# A helical minibinder on the strands and loops of a rhodanese domain-containing protein

The binder covered a patch of β-strands and neighboring loops, rich in aromatic side chains, on a rhodanese domain-containing protein from Candidatus Nealsonbacteria. All structures and binding outcomes here came from prediction, and none from laboratory measurement.

Target sequence: MKYGELTLGQIEAVVNKLGGMNGVNKLLSGELVGKEMENQRQTSMVIVDYSQTLAQMIKAGNYGWVNNDITQEHFPIAGSGKQEEEIVLFCFGKNISSGDAIAEMEKQGFRPARIEELLALGAAYPGLQKQFPIVALGSVWQDPVSSRLVPYLNWFSDERLLHLLWFEGGWGGDWRFAAVRK

Starting binder, 69 residues: EDFEDEFSEEEIKALRVRLQSLQARYPSNDEKLLKAIKLFGEFLKSEQRSRRALEKFEEMLDEMEEEAE

Folding the sequences together gives this model.
């Protein structure tokens, strides 16, 4: 046995750091690489087509449920043509505020994604939001009766959701923050 | 005079802060969390803002806060 010097305790620690047998299986299949490769940001190439309205971008995502307050009036988008963008997903693995998340992303040279970038991601890669919730902190709507609201993608009850949550709320360790290099 | 205004903006702000605090303490797809967010939004936009509805919402938050501990 080539690695017979490993203890059961060391094996358990490795498996725990991978998130259990699911992580082990992902590693063995080549879907997940070692910790050094995990620190490279997961990236997804998308095309943001500014000839589309917000409503058209939402329709292209084929979501099962969409918050009706996600409108052009609340989340104006502006741009021109088709823009190819690399979307990076940040994960902090702990409870974090929006301010601290933005500060860390900016420290690394990224800005939080805007709603049109989140929508392009959801349309191109609908499976991502089934794995983890994804928030775009770059488009904020100040609801006069609620608070500041930001768009996010989630998976609930076998439906892909496009919804809103509070900027002032905290974000748990399972969240991904969509970002674009500045 | 108007039953729609029988509670203060301070009471509404306090409930919002409590619910925002729960956002990070629950899984993002937790059924109770999603329901609470929806009901609070409906309460804020409802012409039927009653003390009874407010009290029911407070009871839901009390339960969620206990479960989060």
């Amino acid at each position: 046995m080539k690695y017979g010097e490993l203890t059961l305790g060391q094996i358990e620690a490795v498996v725990n750091k991978l998130g259990g047998m699911n992580g082990v299986n992902k590693l063995l299949s080549g879907e997940l690489v070692g910790k050094e490769m995990e620190n490279q940001r997961q990236t997804s190439m998308v095309i943001v087509d500014y000839s589309q309205t917000l409503a058209q971008m939402i329709k292209a995502g084929n979501y099962g449920w969409v918050n009706n307050d996600i409108t052009q009036e609340h989340f104006p988008i502006a741009g021109s043509g088709k823009q190819e963008e690399e979307i990076v997903l940040f994960c902090f693995g702990k409870n974090i505020s929006s301010g601290d998340a933005i500060a860390e992303m900016e420290k690394q040279g990224f800005r939080p994604a805007r709603i049109e970038e989140l929508l392009a991601l959801g349309a191109a890669y609908p499976g991502l939001q089934k794995q983890f919730p994804i928030v775009a902190l770059g488009s904020v709507w100040q609801d006069p009766v609620s608070s500041r609201l930001v768009p996010y993608l989630n998976w609930f009850s076998d439906e892909r959701l496009l919804h809103l949550l509070w900027f002032e709320g905290g974000w748990g360790g399972d969240w991904r923050f969509a970002a674009v290099r500045k | 005079e108007d039953f729609e205004d029988e509670f203060s903006e301070e009471e509404i702000k306090a409930l919002r802060v409590r619910l925002q605090s729960l956002q990070a303490r629950y899984p993002s797809n937790d059924e109770k969390l999603l329901k609470a967010i929806k009901l609070f939004g409906e309460f804020l936009k409802s012409e039927q803002r009653s003390r009874r509805a407010l009290e029911k919402f407070e009871e839901m938050l009390d339960e969620m806060e206990e479960e989060a501990e």

Below, binder residues are given by position, and names such as W166 always belong to the target. Each trial was built on and compared with the baseline, the best design up to that point.

## The starting contacts of helices 1 and 2

Trial 1 changed L to V at position 19, L to R at position 34 and K to Q at position 45. With these in place, predicted binding fell. The leucines had rested against W166 and F156, and the lysine had formed a salt bridge with D69. The variant could not be placed reliably, so its contacts were unknown, though shortening one hydrophobic side chain and charging another may have weakened the packing.

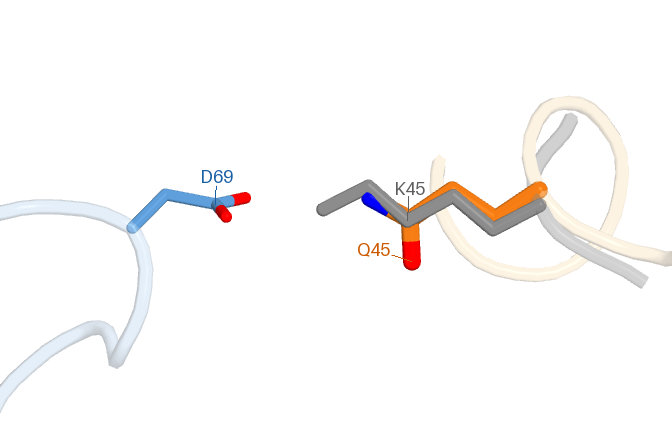
K to Q at position 45 near D69, overlaid on the earlier pose, with the old side chain gray, the new one orange and target residues blue. In every panel, a dashed line is a polar contact in that particular model; only those that persist from model to model count as bonds in the text.

Trial 2 changed N to E at position 29 and L to I at position 34. Predicted binding went down. The loop asparagine had only grazed N154, W155 and F156, while the leucine lay against F156. No dependable complex emerged to separate the effects of added charge and altered branching.

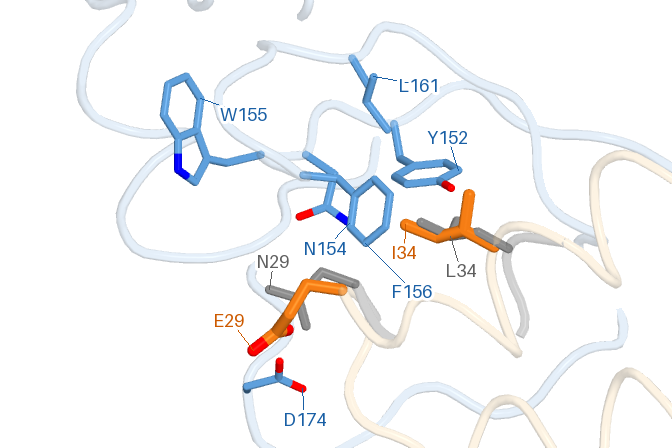
N to E at position 29 and L to I at position 34, with N154, W155 and F156.

Trial 3, R to S at position 16 and L to A at position 34, gave a binder expected to bind less avidly than the baseline. The original side chains had reached W166 and F156, respectively. The new placement was uncertain, but such short replacements plausibly left those rings less covered.

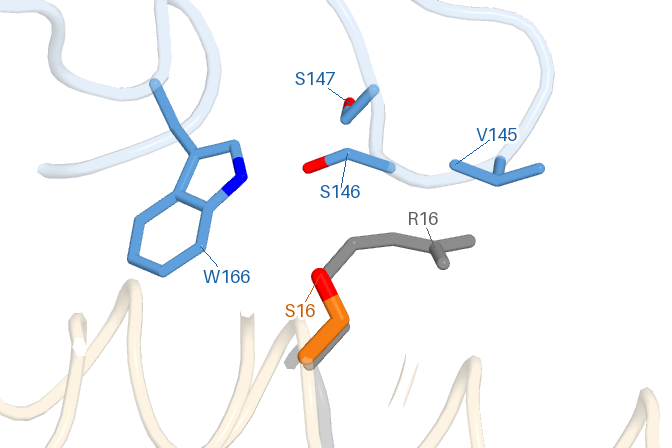
R to S at position 16, overlaid on the earlier pose, with V145, S146, S147 and W166.

Trial 4 changed Q to M at position 20, N to Q at position 29 and I to M at position 37. With these mutations, modelled binding dropped. The glutamine had touched W166, E168 and G169, the isoleucine had met L165 and W166, and position 29 had made little contact. Methionine often suits aromatic surfaces, but no trustworthy pose showed how it sat here.

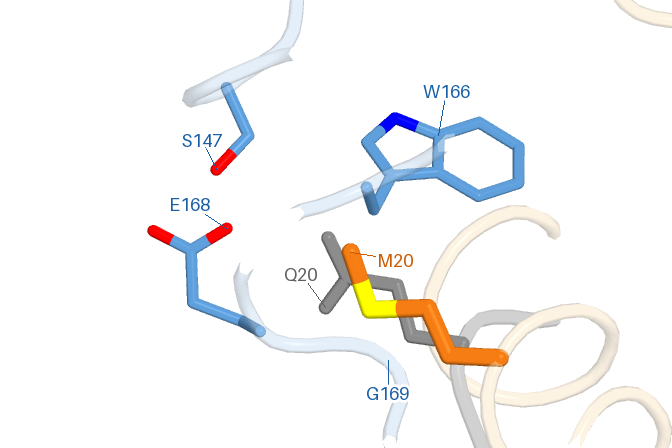
Q to M at position 20, with W166, E168 and G169.

Trial 5 changed Q to E at position 23, A to V at position 24 and K to E at position 45. Computed binding went down, and the binder's location became uncertain. The glutamine had hydrogen-bonded to the G170 backbone, the alanine had sat against G170 and W171, and the lysine had paired with D69. Glutamate normally cannot donate a hydrogen bond, valine needs more room, and an acid could repel D69; any of these might have contributed.

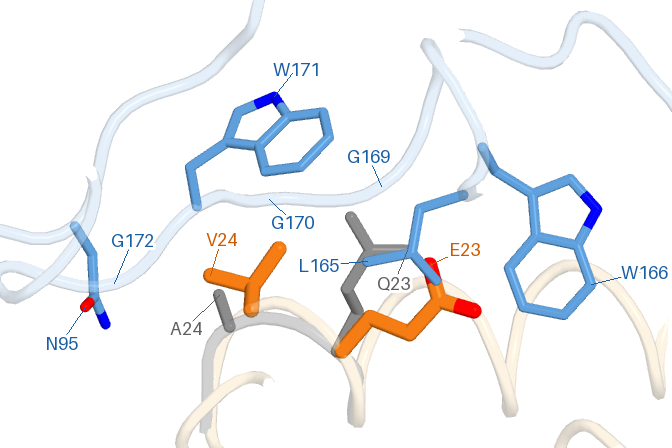
Q to E at position 23 and A to V at position 24, overlaid on the earlier pose, with G169, G170 and W171.

## The binder's connecting loop and its flanks

Trial 6 changed S to A at position 28, I to T at position 37 and K to S at position 45. The variant was predicted to bind far more avidly and became the baseline. The alanine kept the serine's packing on P133 and W175 and hydrogen-bonded to N154 and D174 through its backbone, suggesting that the hydroxyl was unnecessary. The threonine kept W166 but lost L165, and position 45 gave up the D69 salt bridge. Elsewhere, position 23 gained a hydrogen bond to the W166 backbone and position 34 reached L161. The binder may have seated better overall, though no single mutation could be credited.

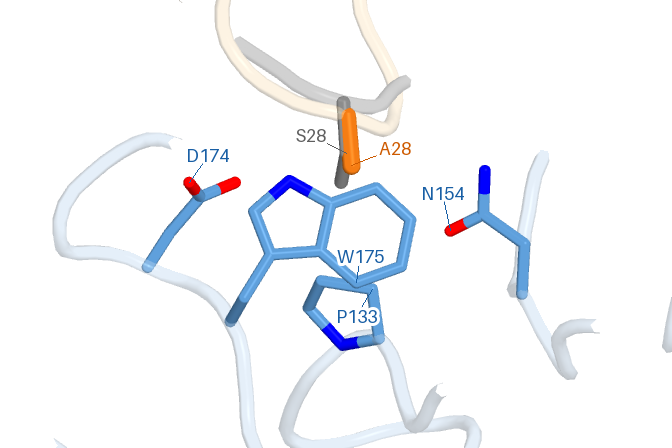
S to A at position 28, with P133, N154, D174 and W175.

Trial 7 changed Q to R at position 23, A to L at position 28 and F to Y at position 40. With these in place, predicted binding fell sharply, leaving no reliable pose. The glutamine had bonded to the backbone of W166 and G170, the alanine had nestled against P133 and W175, and the phenylalanine had met W166. Each replacement was larger, so crowding was a possible cause.

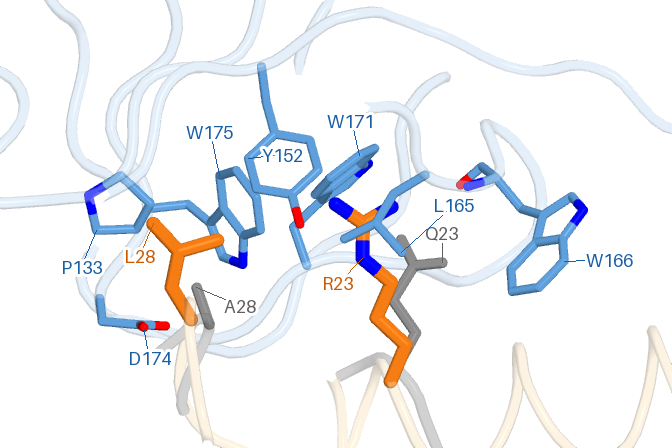
Q to R at position 23 and A to L at position 28, overlaid on the earlier pose, with P133, W166 and W175.

Trial 8 changed A to M at position 24, A back to S at position 28 and L to V at position 34. Modelled binding went down steeply. The alanines had lain against G170 and W171 and against P133 and W175, and the leucine against F156 and L161. Without a credible complex, I could only infer that methionine was too bulky or that the restored hydroxyl was unfavorable; valine's share was unresolved.

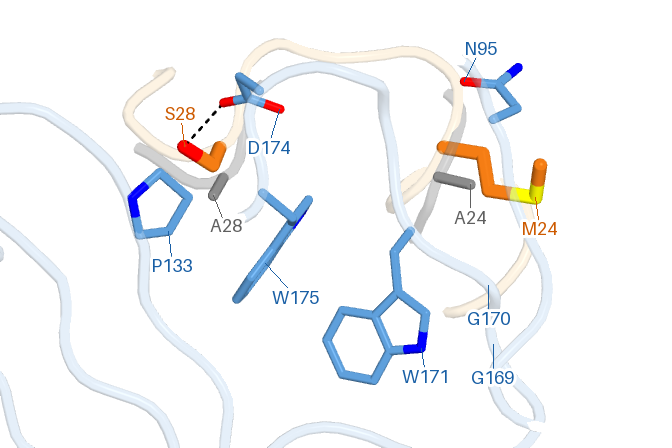
A to S at position 28 and A to M at position 24, with P133, G170, W171 and W175.

## Around F156 and W166

Trial 9 changed R to M at position 16, E to M at position 31 and L to F at position 34. This binder was expected to bind less avidly than the baseline. Methionine at position 16 packed on S146, S147 and W166 but lacked the hydrogen bond that arginine now made to the V145 backbone. Position 31 stayed on F156, and the phenylalanine added W65 and H163 to the leucine's partners. Position 12 also met V145, and position 37 met L165. The broader packing evidently did not compensate, perhaps for the lost hydrogen bond.

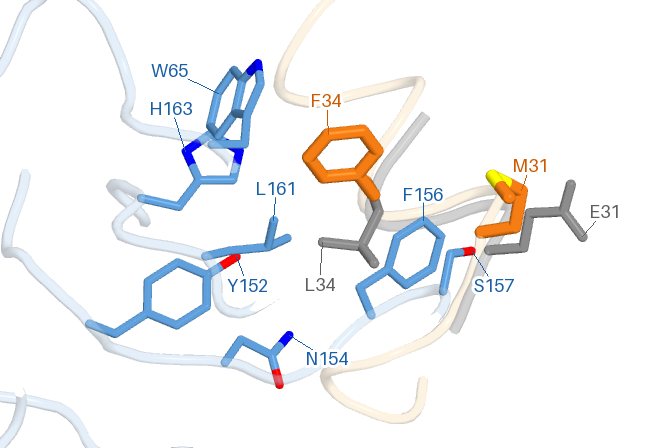
L to F at position 34 and E to M at position 31, with W65, F156, L161 and H163.

Trial 10 changed R to K at position 16, Q to I at position 20 and S to A at position 21. With these mutations, computed binding declined. Lysine touched V145, S147 and W166 without making arginine's hydrogen bond, suggesting that positive charge alone was insufficient. Isoleucine kept W166 and added E168, an unpromising partner for a hydrocarbon. Position 21 had no lasting contact before or after.

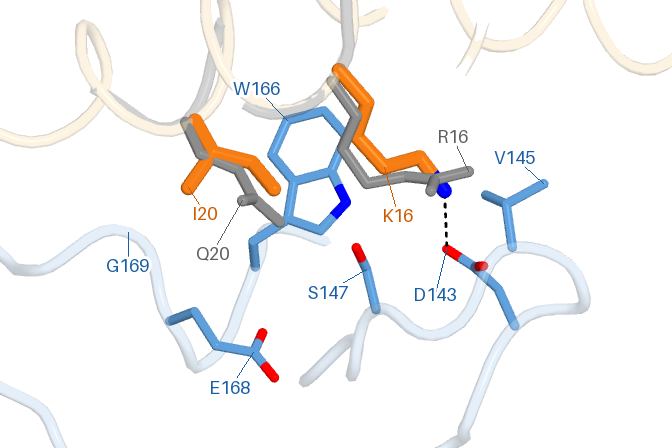
R to K at position 16 and Q to I at position 20, with V145, W166 and E168.

Trial 11 changed Q to K at position 20, Q to W at position 23 and F to Y at position 40. Predicted binding went down heavily, and the docking became uncertain. All three original residues had contacted W166. Tryptophan may have been unable to fit where the slender glutamine bonded to the target backbone, though the other mutations could also have mattered.

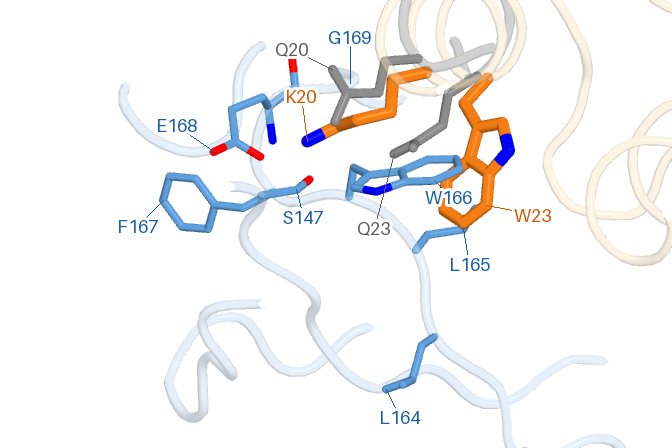
Q to W at position 23 and Q to K at position 20, overlaid on the earlier pose, with L165, W166 and G169.

Trial 12, R to H at position 16 and A to T at position 24, was expected to bind far less avidly than the baseline. No convincing pose was obtained. Histidine probably lacked arginine's reach from W166 to the V145 backbone, and branched threonine may have crowded G170 and W171 where alanine had fitted.

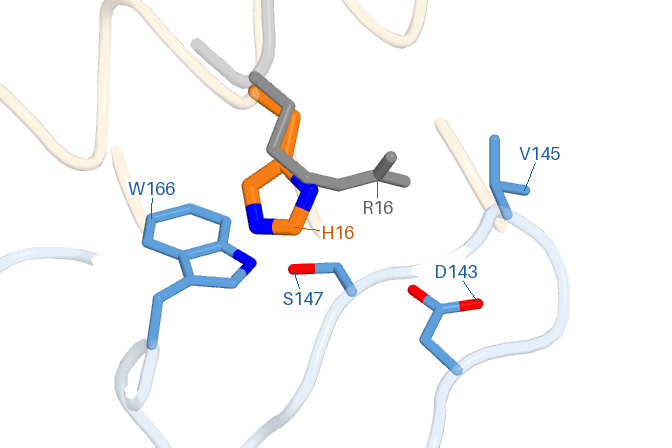
R to H at position 16, overlaid on the earlier pose, with V145, S147 and W166.

## The V145 loop and the interface margins

Trial 13 changed I to L at position 12 and E to P at position 47. With both in place, predicted binding rose sharply, and both were carried forward. Isoleucine had only brushed V145, whereas leucine packed against it. Positions 9 and 13 also settled onto V145, and position 23 onto W166. Position 47 made no steady contact in either form. Leucine's shape may have seated helix 1 better, or proline may have stiffened its own loop; the trial could not distinguish these.

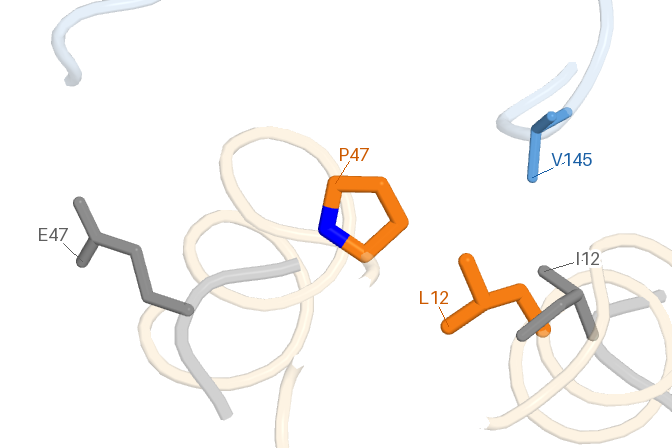
I to L at position 12 and E to P at position 47, with V145.

Trial 14 changed E to D at position 9, K to I at position 13 and L to V at position 34. Modelled binding went up, making this the baseline. Positions 9 and 13 both stayed on V145, where isoleucine plausibly offered a better hydrophobic partner than lysine. Valine kept F156 but lost L161. It had also appeared in trial 8, so its effect evidently depended on, or was outweighed by, the accompanying mutations.

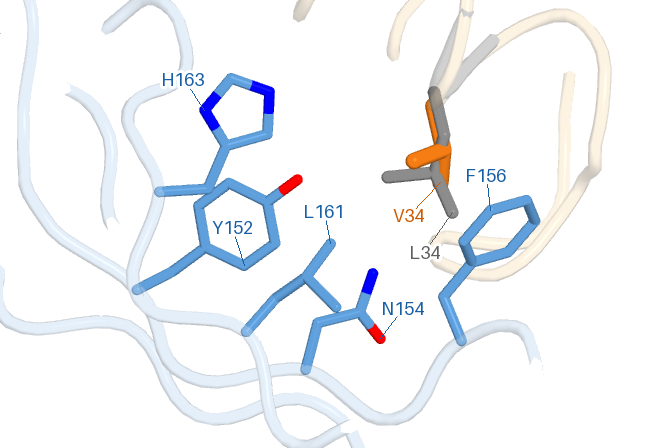
L to V at position 34, with F156, L161 and H163.

Trial 15 changed I to L at position 13, R to K at position 16 and A to P at position 24. The variant was predicted to bind far less avidly than the baseline. Leucine stayed on V145, while lysine traded arginine's V145 backbone bond for bonds to the S146 backbone and S147. Proline only skimmed G170, W171 and their neighbors. Position 12 lost V145, and position 23 lost its packing and hydrogen bond with W166. Proline lacks a backbone NH and may have distorted helix 1, although the lysine could share the blame.

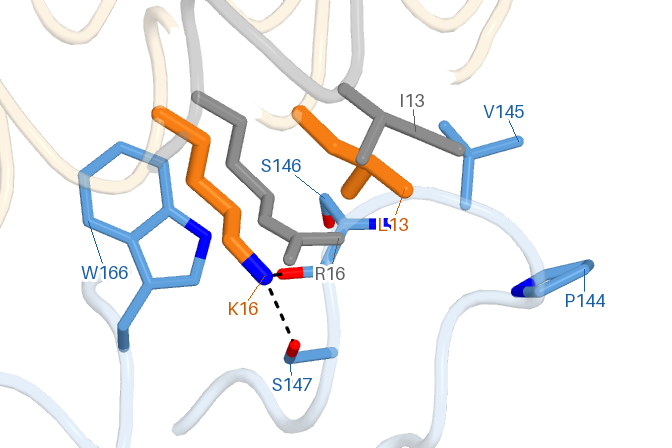
R to K at position 16 and I to L at position 13, with V145, S146, S147 and W166.

Trial 16 changed A to S at position 24 and G to S at position 41. With these in place, computed binding stayed about level, and the baseline was retained. Serine at position 24 packed on G170 and W171 as alanine had, apparently small enough to fit. Position 41 went from grazing D69 to grazing W65 and N67 as well.

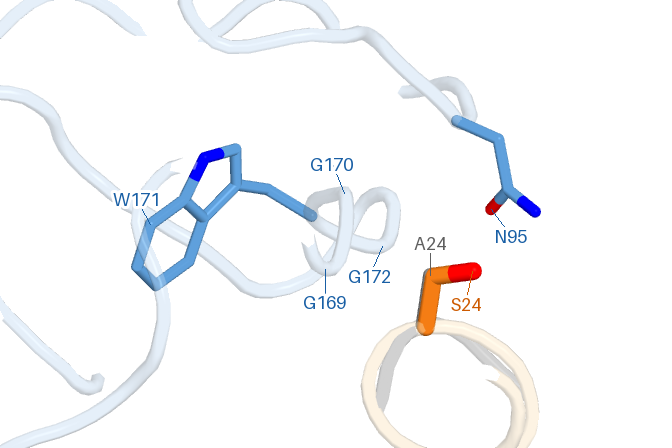
A to S at position 24, with G170 and W171.

Trial 17 changed R to K at position 16, Q to E at position 20 and K to R at position 38. Predicted binding went down steeply. Lysine bonded to S147 but again missed the V145 backbone. Glutamate kept W166 but brought its negative charge close to E168, a likely source of repulsion. Position 38 remained on W65, while position 44 lost S146.

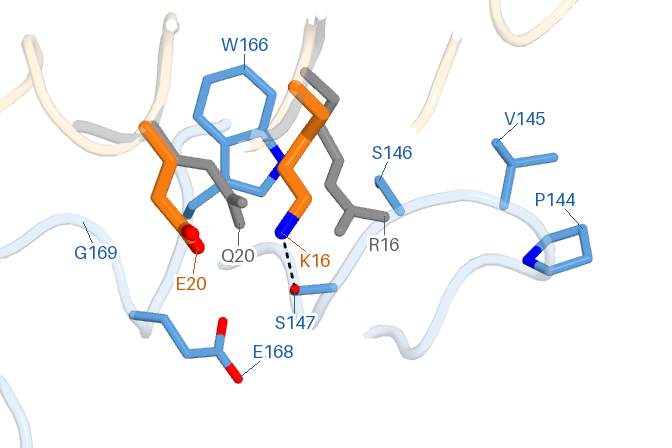
R to K at position 16 and Q to E at position 20, with V145, S147, W166 and E168.

## The whole interface

The best design came from trial 14 and combined the mutations of trials 6, 13 and 14. Its modelled interface was confident, and its predicted binding was far better than that of the starting binder.

Final binder: EDFEDEFSDEELIALRVRLQSLQARYPANDEKLVKATKLFGEFLSSPQRSRRALEKFEEMLDEMEEEAE

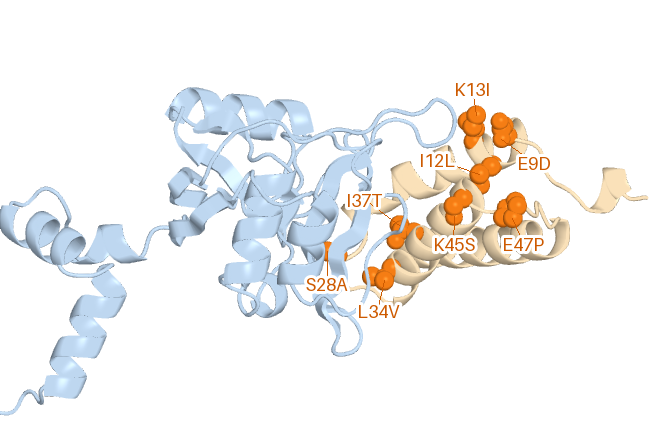
The final complex, with the target pale blue, the binder pale orange and side chains differing from the start as orange spheres.

Mutations always came in groups, so preferences at single positions remained inferences. The predictions favored keeping W166 enclosed by binder positions 16, 19, 20, 23 and 40, with hydrophobic leucine at 19 and phenylalanine at 40. Arginine at 16 and glutamine at 23 combined packing with hydrogen bonds to the target backbone, and every variant replacing either fared worse. Neutral glutamine suited position 20, near E168.

The predictions also favored hydrophobic cover for V145, from leucine at 12, isoleucine at 13 and leucine at 44. Small residues suited the close approaches: alanine or serine at 24, and alanine at 28, whose backbone bonded to N154 and D174. On the strands, the best design placed positions 31 and 34 on F156, the latter a compact valine, and threonine at 37, which hydrogen-bonded to H163. The D69 salt bridge appeared dispensable. The models argued against bulk at 23, 24 and 28, proline at 24, an acid beside E168, and trading backbone hydrogen bonds for extra packing.